# A nanobody against a histidine phosphatase family protein

The target is a histidine phosphatase family protein from a Chloroflexota bacterium.

Target sequence: MLKLYLIRHGETQWNAEGRIQGHSDIELNARGLEQARLLAARFRGEGAFDALYASPLRRAWRTATLVGEALNLPVISDARLIERSLGRLDGLTMPEIEEKFPDVHHAWHNGGPRPHIPDEEARETFIERTRSFLQDLRAQHHAGRVIAITHGGTINMLLMTGLNLDPERPLPFHIDNTSLNILHWGERGARLHLLNDTCHLHAPQPTFGTYSQYNAVQKINAAEVQ

Starting nanobody, numbered sequentially rather than by an antibody scheme: QVQLVESGGGLVQPGGSLRLSCVASGFTSNMYMLNWFRQAPGKEREFVAGVLAGVDFKYYADSVKGRFTVSRDDAKNTVYLQMNSLKPEDTGVYYCKRREIGQPYGLWGQGTQVTVSS

Modelled complex:
């Protein structure tokens, strides 16, 4: 059985500002570095892994470097793991998109086909490069535990193609910074084992004799349903 | 100083072949996405084919699959587009666009004319 751990990079300043990043090479912010350190500590408790792949974009690469240090694994660069470029939308917030590309904004909020965005990465290219990555990964790793550190859009497409969902549909998975998302591949295909798990961000590790506020965290999450 | 120069366009009969070159200078990275686009008179620029360097992954528009092939010569910093079985609808100005992984913008070449006359 192959277990694929798909992980979104830590927070960047553009995440905090709500800006589309695409191919822009934005570094982790201070919170993103802390998230990556907490992620690395979580992996230290998970036992051995067979390989660690990452997008070469710095926000993913830096996150992967910290995980690789914790696991004593080299980071393998794979450009098929970069985020999708939305061309002229890269670097814009949603209000800026509404002002500068109102037809795109309208299509996103009302459904239906959207206009071509100048300089965008073609959807077919995005689908094909993520599918190619999975095909090669499965050919190289028949069993074991493998990590790929990448981006929200790319994780969505990897899940869509890995689960044999229609990649032409809107991407449905909510993926937080440094979340764990795990596919299990057996003879009969893939199963989604875990989606959007951020346990490492919410449960501080207490000293001996002190337990975390585990129940308090659960009460906060349940009570925040309001 | 970075530059892209296309060449190899010309006039060809239907069923013929051409090889376009996109020569890059001033770039220092092996990590880039290079796409070929074409623009017919009165139409918008459309994607044709491309390569994601670093992993040598190549991809094609449906209208050219099986007829066009992308290749690279890293020693010459050149990406080729081999166009076989050309049709009149392949007529247009062909551009290469290169985007370095990690850069917000790509660079366009000046274009080379391809004319397929019946």
């Amino acid at each position: 059985m192959l277990k694929l751990y798909l992980i979104r990079h830590g927070e960047t300043q553009w995440n905090a500002e709500g800006r589309i990043q695409g191919h822009s090479d934005i570094e982790l912010n201070a919170r993103g570095l802390e998230q990556a350190r907490l992620l690395a500590a979580r992996f230290r408790g998970e036992g051995a892994f067979d390989a660690l792949y990452a997008s070469p974009l710095r926000r993913a690469w830096r996150t992967a470097t910290l995980v690789g240090e914790a696991l004593n694994l080299p980071v393998i660069s794979d450009a098929r793991l970069i985020e999708r470029s939305l061309g002229r939308l890269d670097g814009l917030t949603m209000p800026e998109i509404e002002e500068k590309f109102p037809d795109v904004h309208h299509a996103w909020h009302n459904g239906g086909p959207r206009p071509h965005i100048p300089d965008e990465e073609a959807r077919e290219t995005f689908i094909e490069r993520t599918r190619s990555f999975l095909q090669d990964l499965r050919a190289q790793h028949h069993a074991g535990r493998v990590i790929a550190i990448t981006h929200g859009g790319t994780i969505n497409m990897l899940l869509m193609t890995g689960l044999n969902l229609d990649p032409e549909r809107p991407l449905p998975f909510h993926i937080d910074n440094t979340s764990l998302n795990i596919l299990h591949w057996g003879e009969r295909g893939a199963r989604l084992h875990l989606l959007n798990d951020t346990c490492h961000l919410h449960a501080p590790q207490p000293t001996f004799g002190t337990y975390s506020q585990y129940n308090a965290v659960q009460k906060i999450n349940a009570a925040e349903v309001q | 100083q970075v530059q892209l120069v296309e060449s190899g366009g010309g006039l060809v009969q239907p069923g013929g072949s051409l090889r376009l070159s996109c020569v890059a200078s001033g770039f220092t990275s092996n990590m880039y996405m290079l796409n070929w686009f074409r623009q017919a008179p009165g139409k918008e620029r459309e994607f044709v084919a491309g390569v994601l360097a670093g992993v040598d992954f190549k991809y094609y528009a449906d209208s050219v699959k099986g007829r066009f092939t992308v290749s690279r010569d890293d020693a010459k910093n050149t990406v080729y587009l081999q166009m076989n079985s050309l049709k009149p609808e392949d007529t247009g100005v062909y551009y290469c666009k290169r985007r370095e992984i990690g850069q917000p913008y790509g660079l366009w070449g000046q274009g080379t004319q391809v004319t397929v006359s019946s």

All structures here are computer models, and every effect on binding is predicted from them rather than measured.

## CDR2 and CDR3 at the interface

How does F57L/K97N/R99K/G102N, spanning the nanobody's CDR2 and CDR3, compare with the starting design?

Result: It comes out ahead in the prediction and becomes the incumbent. Binder L57 keeps phenylalanine's contacts with target R129 and S132 but trades E128 for R80, while N102 settles against target D25. Binder K99 retains the hydrogen bond to target S85 but loses the one to the D119 backbone. The binder's K97 salt bridge to target D119 also goes, though its W108 now hydrogen-bonds there. No one change can take the credit.

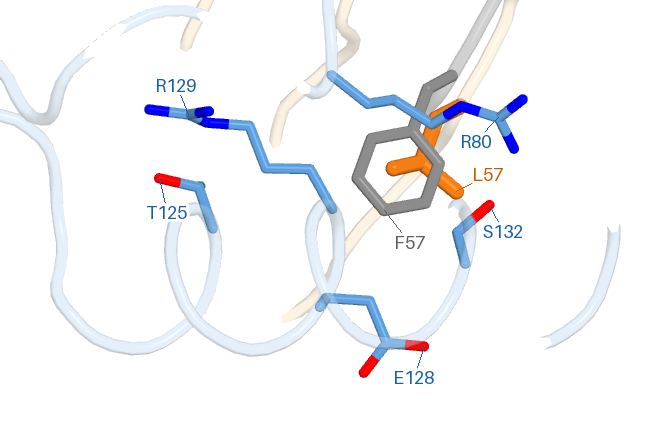
F57L near target R80, E128, R129 and S132, with the old side chain gray, the new one orange and target residues blue. Each close-up shows one of several predicted models, with close polar atoms joined by dashes; the text counts only contacts that most of the models share.

What does K99M do on its own in CDR3?

Result: The mutant falls far behind in the prediction. Methionine touches target H23 and E121 but cannot replace lysine's hydrogen bond to S85. Binder I101 also leaves target I82, and the backbone bond to target H23 passes from binder Q103 to N102. In this setting, the loop may rely on lysine as a polar anchor.

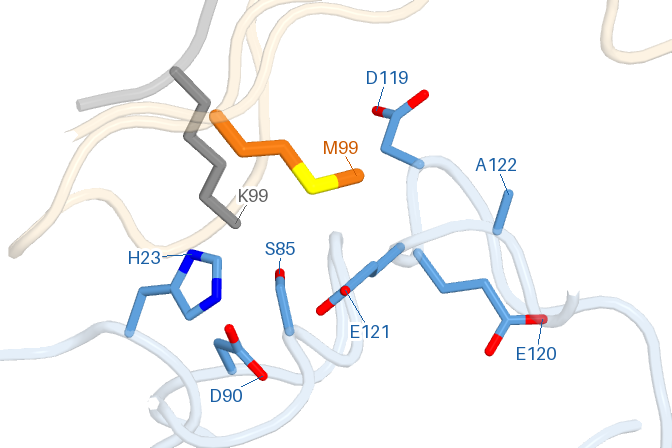
K99M with target H23, S85, D119 and E121.

## CDR2 and the target helix around E128

How does Y59E fare in CDR2?

Result: This is a large predicted loss. Binder Y59 lies against target T125 and E128, whereas the glutamate mutant cannot be placed reliably. A negative charge so near target E124 and E128 is plausibly repelled.

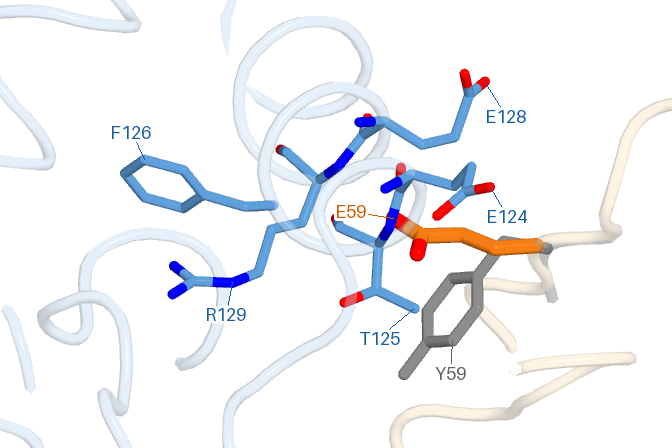
Y59E, laid onto the earlier design's pose, with target E124, T125 and E128.

What about Y59M at the same position?

Result: A predicted gain makes this mutant the incumbent. Methionine touches the same target residues, T125 and E128, and binder K99 gains a hydrogen bond to the target's D119 backbone. A flexible, uncharged side chain may fit this helix surface more easily than a rigid ring.

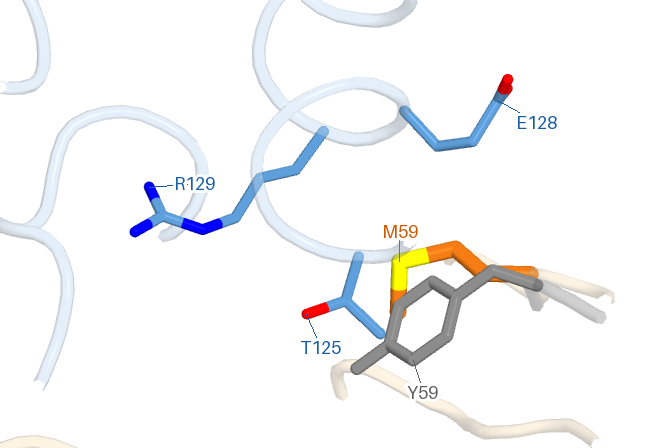
Y59M with target T125, E128 and R129.

## Across the binding loops

What follows from L52I/L57Y in CDR2 together with I101V in CDR3?

Result: The mutant comes out far behind in the prediction, and its placement is uncertain. In the incumbent, binder L52 meets target A79, R80 and R129, L57 meets R80, R129 and S132, and I101 meets P56 and I82. Altered branching or size could spoil any of these nonpolar fits.

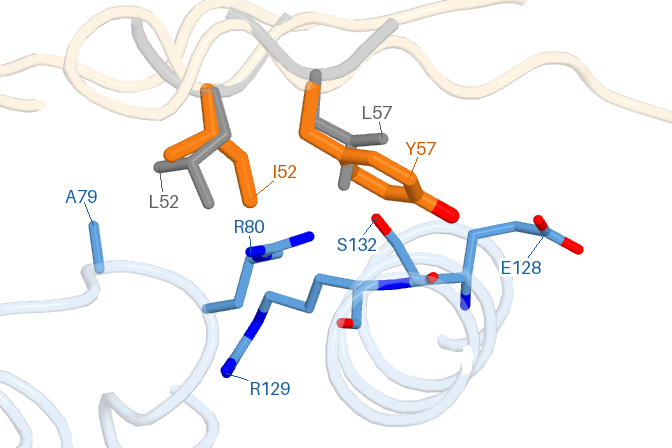
L57Y and L52I, laid onto the earlier design's pose, with target A79, R80, R129 and S132.

How does L57P/N97R/P104F, again spanning CDR2 and CDR3, compare?

Result: The predicted loss is large, with no dependable model of the complex. Proline removes the leucine lying against target R80, R129 and S132 and could distort CDR2. Binder N97 and P104 only graze the target, and their bulkier replacements may lack room. These possibilities cannot be separated.

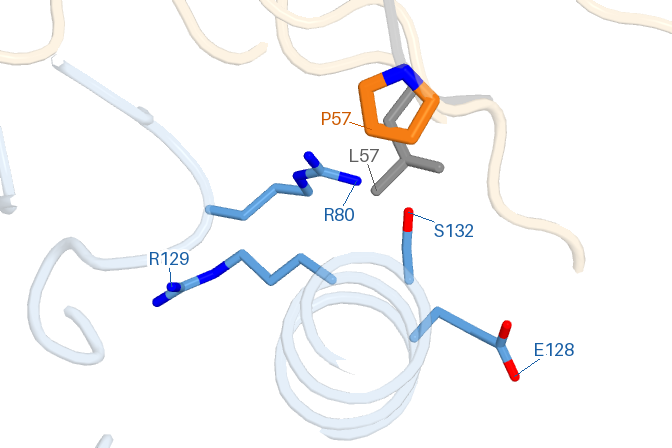
L57P, laid onto the earlier design's pose, with target R80, R129 and S132.

What happens with N30T/M33R in CDR1 plus I101L/Q103S in CDR3?

Result: This mutant lands far behind in the prediction and has no trustworthy binding position. In the incumbent, binder N30 makes no lasting contact, M33 touches target E121, I101 rests against P56 and I82, and Q103 bonds to H23 through the backbone. Arginine might seem a natural partner for target E121, but any benefit is invisible in this combination.

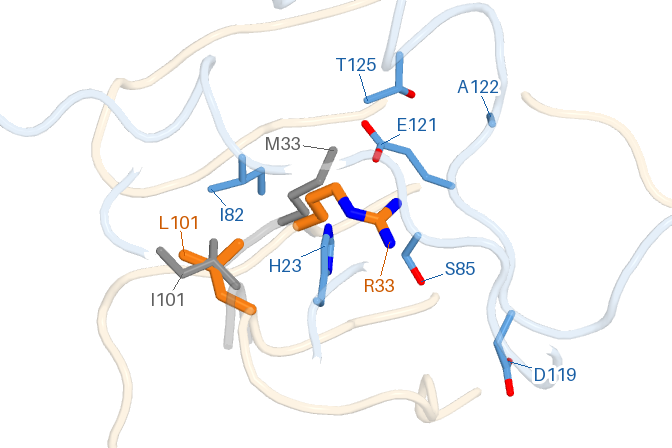
I101L and M33R with target H23, I82, E121 and T125.

Where does V55Y in CDR2, combined with N102E/Q103T/P104H in CDR3, leave the design?

Result: It brings a large predicted loss, and the models settle on no convincing arrangement. Tyrosine is much bulkier than the binder valine beside target R80. Glutamate puts a negative charge where binder N102 meets the acidic target D25. Crowding and repulsion are both plausible, but neither is isolated.

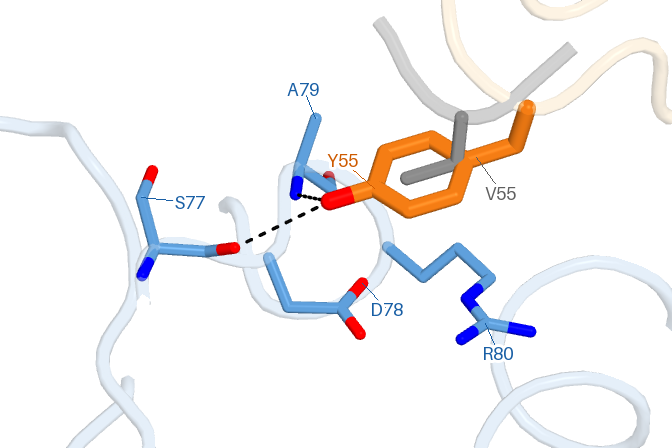
V55Y with target D78, A79 and R80.

## CDR3 and the target loops around H23 and D119

What does N97K, restoring the starting residue in CDR3, do alone?

Result: It comes out about level in the prediction, so the incumbent stays. Binder K97 hydrogen-bonds to the backbone of target D119, which asparagine only brushed. Meanwhile, binder K99 gives up its bonds to target S85 and D119 for one to H23, and Y105 leaves target G87. The exchanges appear to cancel.

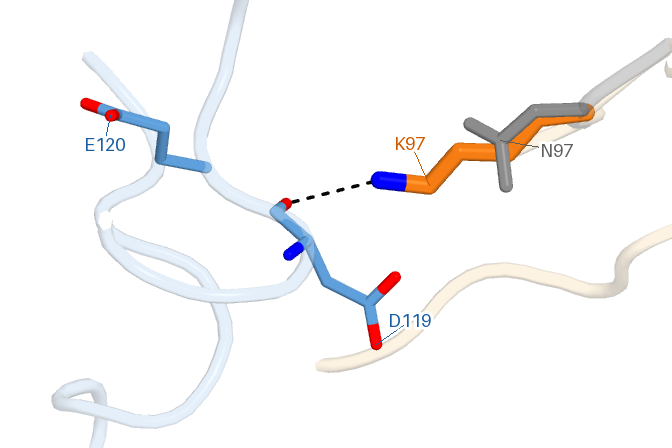
N97K with target D119 and E120.

How does M59Y in CDR2 fare alongside I101L/Q103T in CDR3?

Result: The prediction puts it far behind. Binder Y59 keeps target T125 but misses E128, and framework F47 loses target E124 and T125. Binder L101 only skims the patch where isoleucine met target P56 and I82, and K99 loses its bond to the D119 backbone. Binder T103 preserves the backbone bond to target H23, so suspicion falls more on positions 59 and 101.

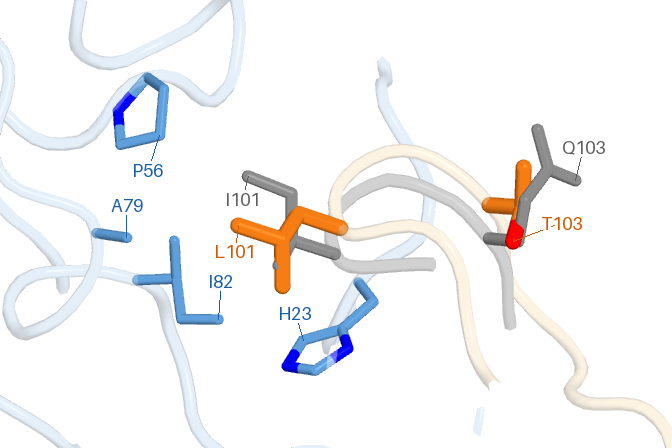
I101L and Q103T with target H23, P56, A79 and I82.

What does N97K/K99M/G106A, all within CDR3, produce?

Result: The combination comes out ahead in the prediction and is the new incumbent. Binder K97 hydrogen-bonds to the backbones of target D119 and E120, and A106 adds contact with D119. Binder M99 gives up lysine's hydrogen bonds and lies against target E121, while the E100 backbone bonds to target H23.

Alone, N97K was neutral and K99M, made before Y59M, was a large predicted loss. Perhaps K97 takes over the anchoring role and frees position 99 to be nonpolar. G106A is never tested alone, so its share is unknown.

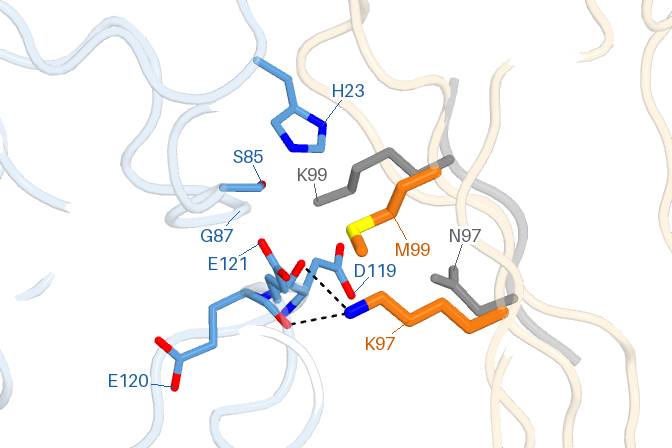
K99M and N97K with target H23, S85, D119, E120 and E121.

## CDR2 and the neighboring framework

What is the effect of L57F/K58T/M59Y, three adjacent changes in CDR2?

Result: A large predicted loss follows. Binder F57 adds target E128 to leucine's contacts, but Y59 loses that same residue, and position 58 has no stable contact either way. Binder F37, F47 and L52 lose target A122, T125 and R129, respectively. The two rings may hold the neighboring binder surface away from the helix.

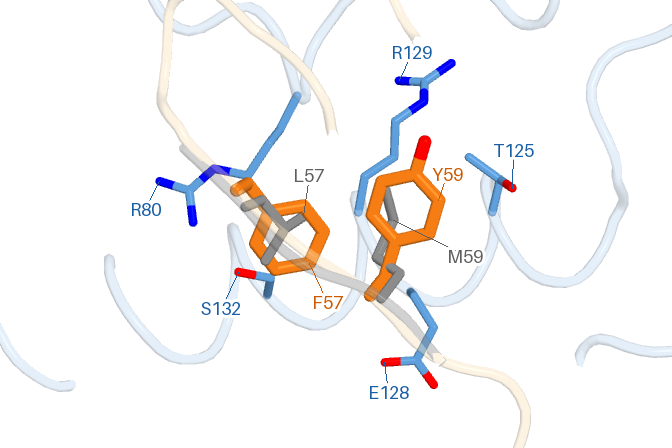
L57F and M59Y with target R80, T125, E128, R129 and S132.

## The CDR3 tip near target S24 and D25

How does N102R compare with the incumbent?

Result: There is no clear predicted gain or loss, and the incumbent stands. Arginine keeps asparagine's contact with target D25, adding a salt bridge to it and a hydrogen bond to the P56 backbone. Binder M31 also reaches target P56. These contacts do not explain the tie, though the cost of ordering and desolvating arginine may offset them.

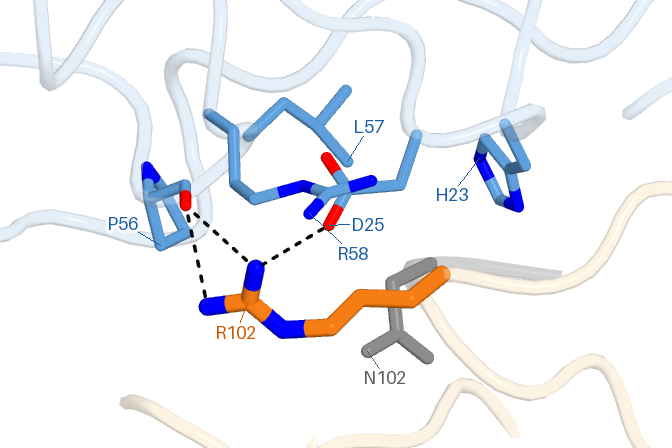
N102R with target H23, D25, P56 and R58.

What does P104A do in the same loop?

Result: The mutant draws level in the prediction and is not carried forward. Like proline, alanine has only glancing contact with target H23, S24 and D90, which suggests that the ring contributes little.

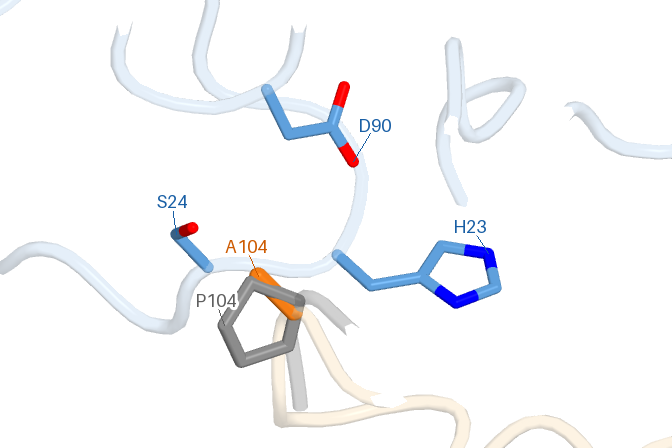
P104A with target H23, S24 and D90.

## What this target wants from a binder

The best design overall is the incumbent produced by N97K/K99M/G106A. It differs from the start by F57L/Y59M/R99M/G102N/G106A, with position 97 back at lysine. It comes out far ahead of the start in the prediction, with a confidently modelled interface.

Final sequence: QVQLVESGGGLVQPGGSLRLSCVASGFTSNMYMLNWFRQAPGKEREFVAGVLAGVDLKMYADSVKGRFTVSRDDAKNTVYLQMNSLKPEDTGVYYCKRMEINQPYALWGQGTQVTVSS

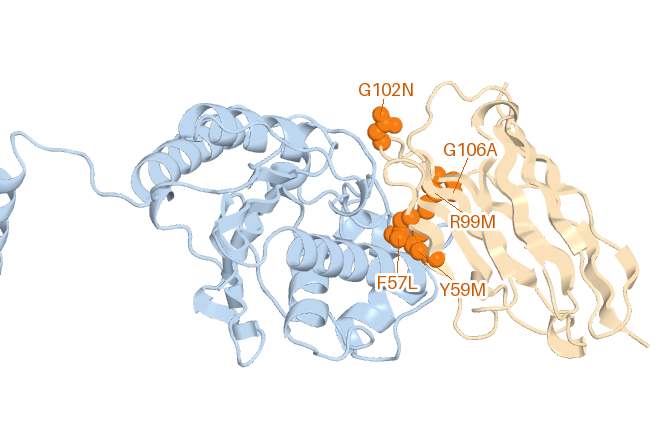
The whole final complex, with the target pale blue, the binder pale orange and side chains that differ from the start as orange spheres.

Against the target's helices, the predictions favor moderately sized nonpolar side chains. Binder L52, V55 and L57 gather around target R80, with L57 also reaching R129 and S132. Methionine at binder 59, against target T125 and E128, has the clearest support from a single change. Binder M33, F37 and F47 extend this surface over the target stretch from E121 to T125.

Against the target's loops, the predictions favor a polar anchor with close nonpolar contact beside it. Binder K97 bonds to the target's D119 and E120 backbones, while A106 and W108 also engage D119. Binder M99 is favored only in the company of K97 and A106. Binder I101 fits target P56 and I82, and the E100 and Q103 backbones hold target H23. Position 102 accepts asparagine or arginine, and 104 accepts proline or alanine.

The predictions argue against glutamate at binder 59 and against removing K99's hydrogen bonding with no replacement anchor. They also discourage aromatic rings at 57 and 59 together and replacing I101, although that evidence comes from combined changes.